Q: How can a nanobody grip a site that mixes exposed hydrophobic side chains with charged and polar ones? The target is a winged helix DNA-binding domain-containing protein from Microbacterium.

Target: MNGTTWLSGANADSPRVSPVHRVRLAPAAARLWRVVAPDGRVIGHLQALGDGPSVRWVAKRFHVASRAFRELGEFWSADDAVQSLLFAR

Starting nanobody, numbered sequentially rather than by an antibody scheme: QVQLVESGGGLVQAGGSLRLSCGASGTISDLLPMGWYRQASGKQRELVASINSGGRTNYADSVKGRFTISRDNAKNTVYLQMNSLKPEDTAVYYCKAVAYEGRIYYDYWGQGTQVTVSS

Structure prediction before any mutation:
Amino acid sequence: MNGTTWLSGANADSPRVSPVHRVRLAPAAARLWRVVAPDGRVIGHLQALGDGPSVRWVAKRFHVASRAFRELGEFWSADDAVQSLLFAR
Amino acid sequence: QVQLVESGGGLVQAGGSLRLSCGASGTISDLLPMGWYRQASGKQRELVASINSGGRTNYADSVKGRFTISRDNAKNTVYLQMNSLKPEDTAVYYCKAVAYEGRIYYDYWGQGTQVTVSS
Repeated sequence: MNGTTWLSGANADSPRVSPVHRVRLAPAAARLWRVVAPDGRVIGHLQALGDGPSVRWVAKRFHVASRAFRELGEFWSADDAVQSLLFAR
Repeated sequence: QVQLVESGGGLVQAGGSLRLSCGASGTISDLLPMGWYRQASGKQRELVASINSGGRTNYADSVKGRFTISRDNAKNTVYLQMNSLKPEDTAVYYCKAVAYEGRIYYDYWGQGTQVTVSS
């Protein structure tokens, strides 16, 4: 299925993710989104690096104890970044 | 309650292949990503691969091109085809599934299956 709407005339760096993950994306800052579980908990962050066809998506988790983000990886697809966050929780 | 049962581990010579299977049974919730972690003796457990219900895959860099994850949604089963095995692939391999029920994610783990790659 070609279910992505990444580029329906919108900014190419705006993320859209498959509903199979059950998450929503909430803006946190320019080019940074919270990945929010259905119960309202934040399971990670998604950051856009670069723009246009070169955009990368960084999956991050904030660890309150260390007060630091830990990167899980960089991905060409926001979907891959979100899947990494969900599976690695 | 979901139970995960792994099979297919064993002893194999370097360069060989193994296929791991992991079947989910019990009261089946909506299974989202399923996949594999591994833990070598004396090391931290690491992600190997995952696959969601739509077939989207993720791989650790160390296994890309050698391992293939696949999934049969009708059987609630995930597979890991491991080719070109190396001694550094020796580990206990754990199946993991993330289930969605009652607006909450639940993590389920198998008991693990040993893979040993001799040089």

A: It must cover the target's Leu86 and Phe87 while finding partners for Arg22, Asp80, Gln83 and Arg89. All structures and binding effects here are computed, not measured. Each step alters the parent, the best design so far.

Q: The first replacement is Y105F. In CDR3, Tyr105 hydrogen-bonds to the target's His21 backbone and lies against Arg22, Ala37, Pro38, Leu86 and Arg89. What happens?

A: Predicted affinity rises, and this becomes the parent. Phe105 loses the His21 bond but keeps the packing, adds target Val23 and bonds to Arg89 through its backbone. Ring packing seems to matter more than the hydroxyl.

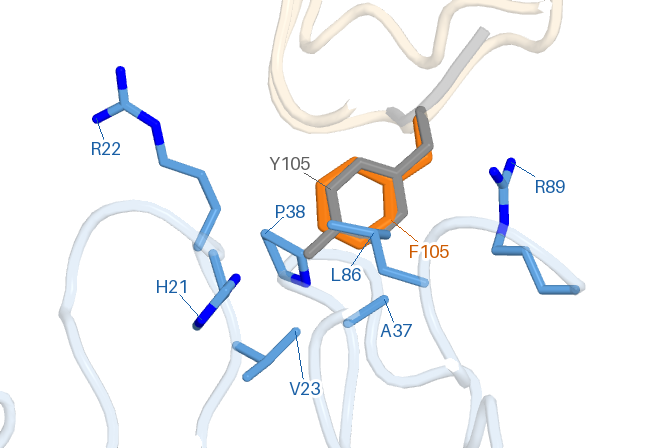
Y105F near target His21, Val23, Leu86 and Arg89, with the old side chain gray, the new orange and target residues blue. Here and below, any dashes link polar atoms that lie close in one sampled model; only those that persist from model to model count as bonds in the text.

Q: And N52L? Asn52, in CDR2, touches target Val20 and hydrogen-bonds to Gln83.

A: It is predicted to weaken binding. Leucine meets target Asp80 and Gln83 but cannot replace the amide's bond. The pose shifts, and despite new bonds elsewhere, binder Asp30 loses its salt bridge to target Arg22.

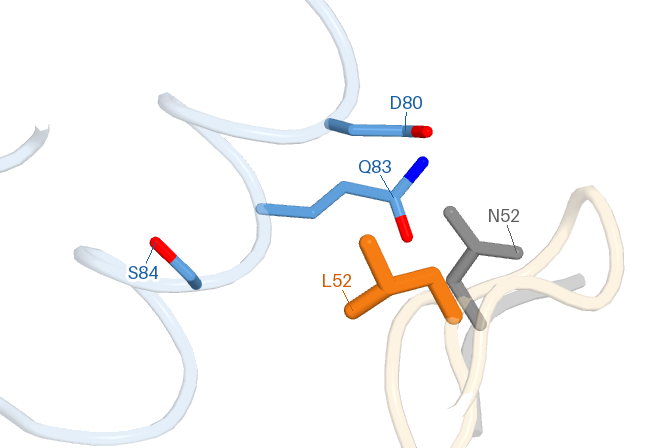
N52L near target Asp80, Gln83 and Ser84, with the parent overlaid on the new pose.

Q: What about P33F with D107Y? CDR1's Pro33 rests on target Leu86 and Phe87, and CDR3's Asp107 pairs with Arg89.

A: Predicted affinity falls sharply, and no reliable pose emerges. Crowding or the lost charge pair could be responsible.

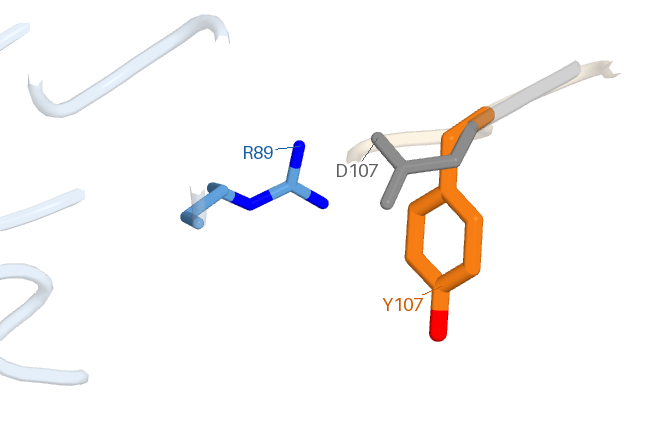
D107Y beside target Arg89, overlaid on the parent's pose.

Q: Suppose CDR1 takes L32I and P33I. Leu32 contacts target Arg22 and Leu86, while Pro33 contacts Leu86 and Phe87.

A: The pair is computed to be favorable and is kept. Ile32 only grazes the target, but Ile33 spans its His21, Gln83, Leu86 and Phe87. Binder Asn52 gains a bond to His21, and Tyr37 one to the Phe87 backbone. Better coverage of the hydrophobic patch may explain the gain, though neither replacement is isolated.

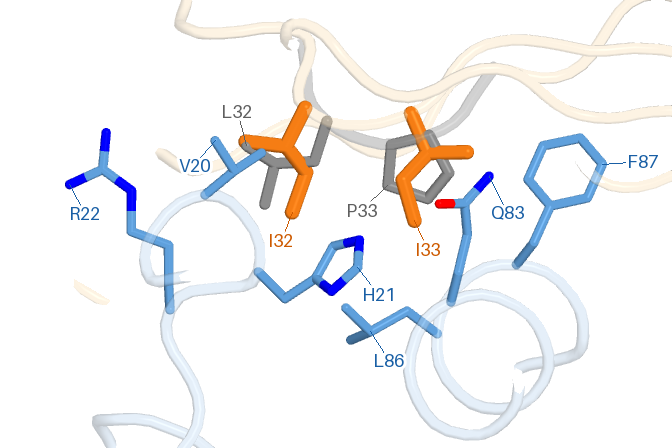
L32I and P33I near target His21, Gln83, Leu86 and Phe87.

Q: How does Y100F fare? CDR3's Tyr100 leans on target Arg22 and Pro38.

A: Predicted affinity is essentially unchanged, so tyrosine stays. Phenylalanine makes the same contacts, suggesting the hydroxyl adds little.

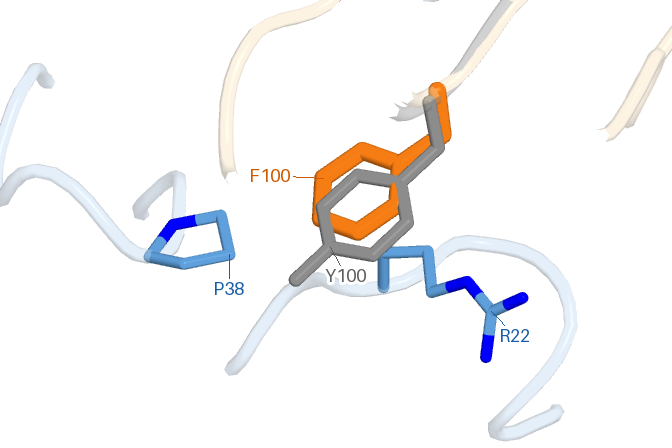
Y100F beside target Arg22 and Pro38.

Q: And N52R with F105Y? Asn52 now bonds to target His21 and Gln83, and Phe105 sits among Val23, Pro38 and Leu86.

A: Together they are predicted to weaken binding greatly, leaving the pose uncertain. Arginine may be too long for asparagine's place, but this step cannot separate the two.

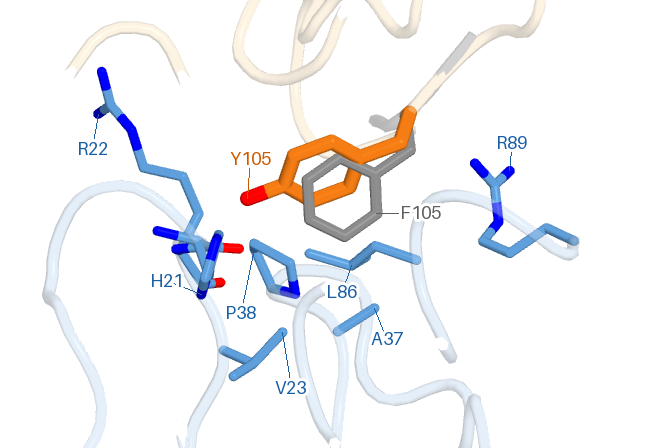
F105Y near target His21, Val23, Pro38 and Leu86, overlaid on the parent's pose.

Q: What of G35Y with N52P? CDR1's Gly35 just brushes target Phe87, and Asn52 holds His21 and Gln83.

A: This is computed to be highly unfavorable, with no trustworthy pose. Tyrosine may crowd the interface, and proline has no amide side chain for those bonds.

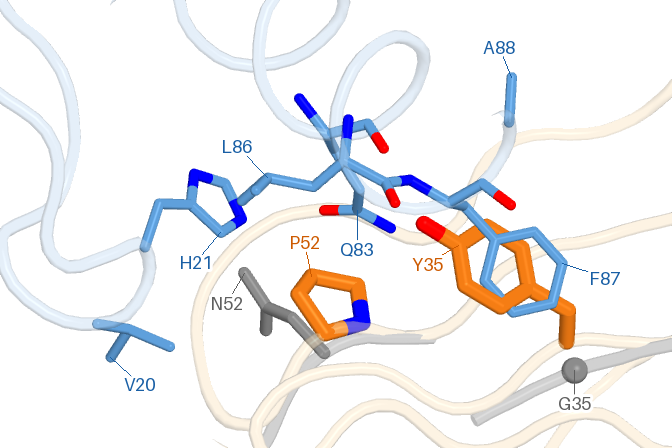
G35Y and N52P near target His21, Gln83 and Phe87, overlaid on the parent's pose.

Q: Consider T57K and I104A. CDR2's Thr57 skims target Asp80 and Gln83, while CDR3's Ile104 has no consistent contact.

A: Predicted affinity rises, and both carry forward. Lys57 makes no lasting contact and Ala104 hardly reaches target Asp39, so their own contacts explain little. Binder Arg103 gains a backbone-to-backbone bond with Asp39, perhaps because the loop settles differently.

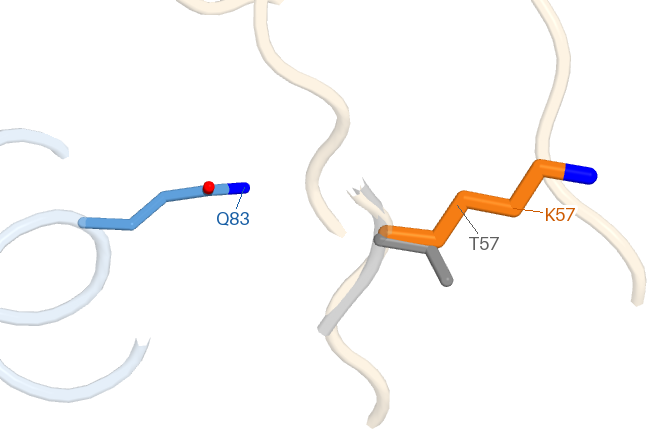
T57K near target Gln83.

Q: And G54K, where CDR2's glycine lightly touches target Val20?

A: It is predicted to weaken binding and is dropped. Lysine does pack against Val20, so contacts don't explain the loss. The loop may need glycine's flexibility.

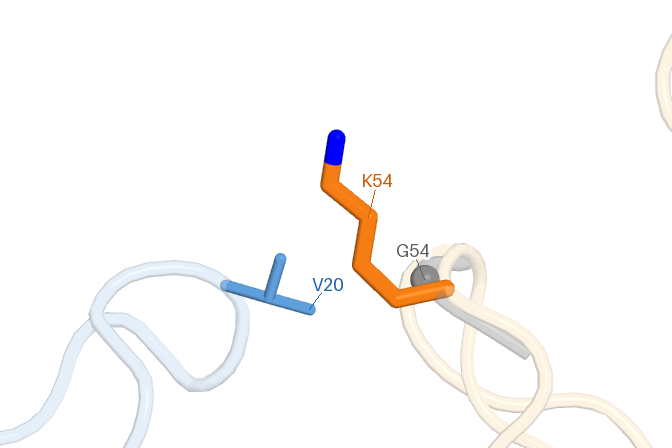
G54K beside target Val20.

Q: What does K96L do? CDR3's Lys96 lies against target Phe87 and hydrogen-bonds to its backbone.

A: Predicted affinity falls steeply, and the pose cannot be determined. Leucine is hydrophobic but lacks the amino group that probably anchors this backbone carbonyl.

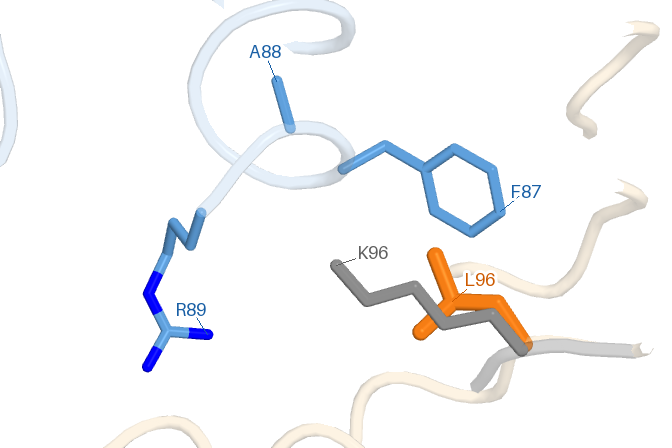
K96L near target Phe87, Ala88 and Arg89, overlaid on the parent's pose.

Q: How about N58I? CDR2's Asn58 touches target Asp80 and bonds to its backbone.

A: This is predicted to strengthen binding and joins the parent. Isoleucine gives up the bond but packs against target Asp80 and Gln83. Covering their carbon atoms is apparently worth more.

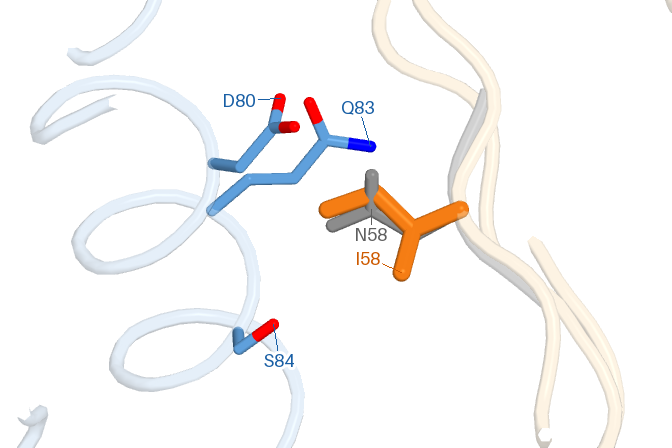
N58I near target Asp80, Gln83 and Ser84.

Q: And I32F with D107Y? Ile32 grazes target Val20, His21 and Leu86, and Asp107 forms the Arg89 salt bridge.

A: The combination is computed to be very unfavorable and yields no dependable pose. Both variants carrying D107Y fare badly, which suggests the salt bridge matters, but each has a second replacement.

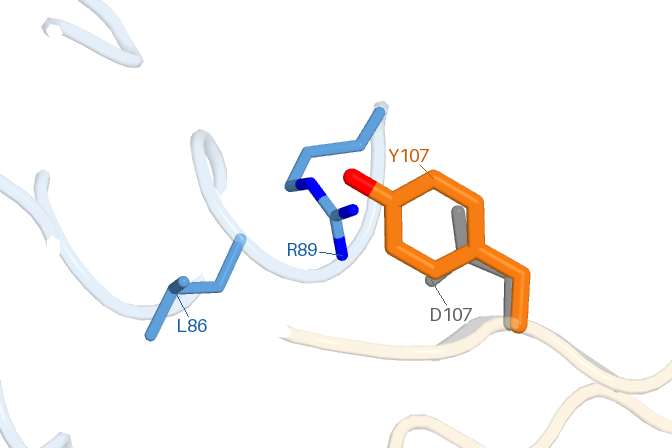
D107Y near target Leu86 and Arg89, overlaid on the parent's pose.

Q: What follows from S50D? CDR2's Ser50 bonds to target Gln83 and touches Phe87.

A: Predicted affinity falls a long way, with no clear pose. Burying a carboxylate beside an aromatic ring is probably costly.

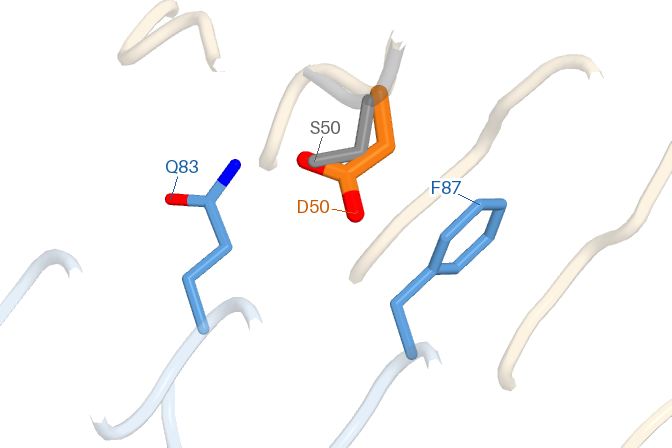
S50D near target Gln83 and Phe87, overlaid on the parent's pose.

Q: What about N52P alone? Asn52 still touches target Val20 and bonds to His21 and Gln83.

A: It is predicted to weaken binding severely. Proline only packs against Gln83, and binder Ile33 loses contact with His21. Every variant lacking Asn52 does worse, so its compact amide seems important.

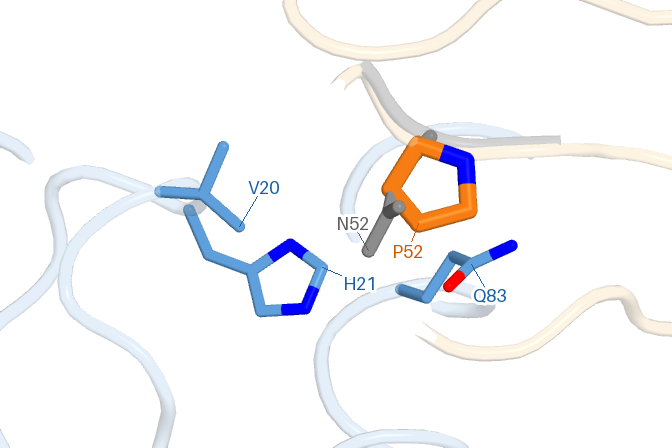
N52P near target Val20, His21 and Gln83.

Q: And F105Y alone? Phe105 contacts target Arg22, Val23, Ala37, Pro38 and Leu86, with a backbone bond to Arg89.

A: Predicted affinity hardly moves, and phenylalanine stays. Tyrosine regains the target His21 bond but loses Arg22 and Val23, apparently an even trade in this parent. Phenylalanine's earlier advantage thus seems to depend on context, and N52R is the likelier cause of the loss when paired with F105Y.

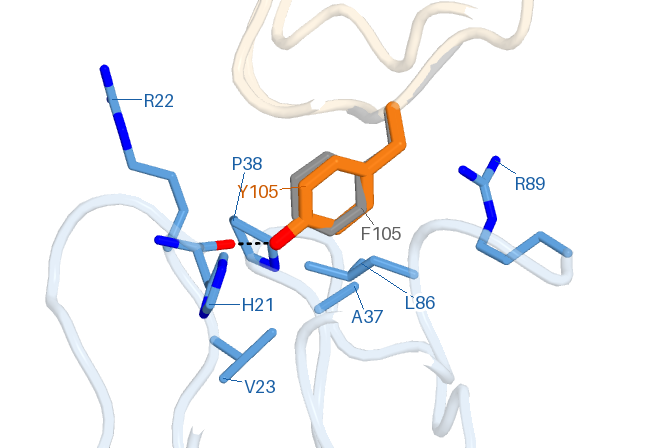
F105Y near target His21, Arg22, Val23 and Arg89.

Q: What about I33T with S50N? Ile33 covers target His21, Gln83, Leu86 and Phe87, and Ser50 contacts Gln83 and Phe87.

A: They are computed to be strongly unfavorable, and the pose is unresolved. Threonine offers less hydrophobic surface and asparagine needs more room than serine, so either could be responsible.

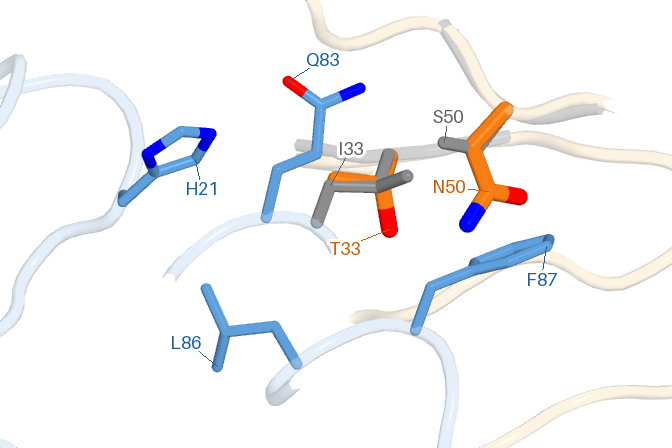
I33T and S50N near target Gln83, Leu86 and Phe87, overlaid on the parent's pose.

Q: Which design comes out best?

A: The one carrying L32I, P33I, T57K, N58I, I104A and Y105F. Its predicted affinity is far above the start's, and its interface is modelled with confidence.

Final nanobody: QVQLVESGGGLVQAGGSLRLSCGASGTISDLIIMGWYRQASGKQRELVASINSGGRKIYADSVKGRFTISRDNAKNTVYLQMNSLKPEDTAVYYCKAVAYEGRAFYDYWGQGTQVTVSS

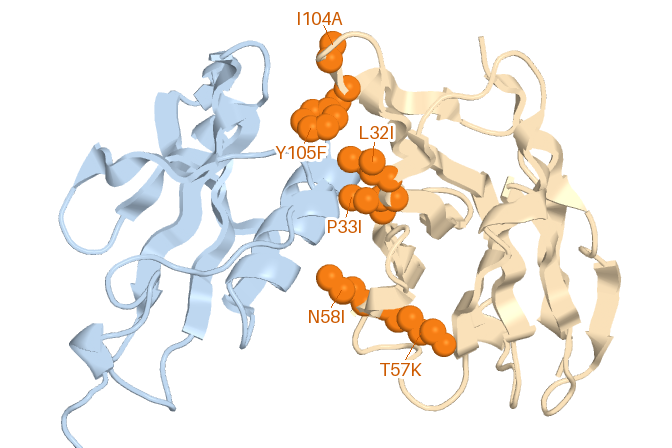
The final complex, with the target pale blue, the binder pale orange and changed side chains as orange spheres.

Q: What does this target want from a binder?

A: The predictions favor surrounding its Phe87 with binder Ile33, Tyr37, Leu47 and Val98, while Tyr37 and Lys96 bond to that residue's backbone. Target Gln83 suits small polar partners, Ser50 and Asn52, with hydrophobic Ile58 alongside. Either phenylalanine or tyrosine serves at binder positions 100 and 105, near target Pro38. Binder Asp30, Arg56 and Asp107 pair with target Arg22, Asp80 and Arg89, respectively.

The predictions argue against replacing the binder's Asn52, removing the amino group at 96, or adding charge at 50 or lysine at 54. Aromatic rings at 32, 33, 35 and 107 also look risky, though they appear only in paired replacements.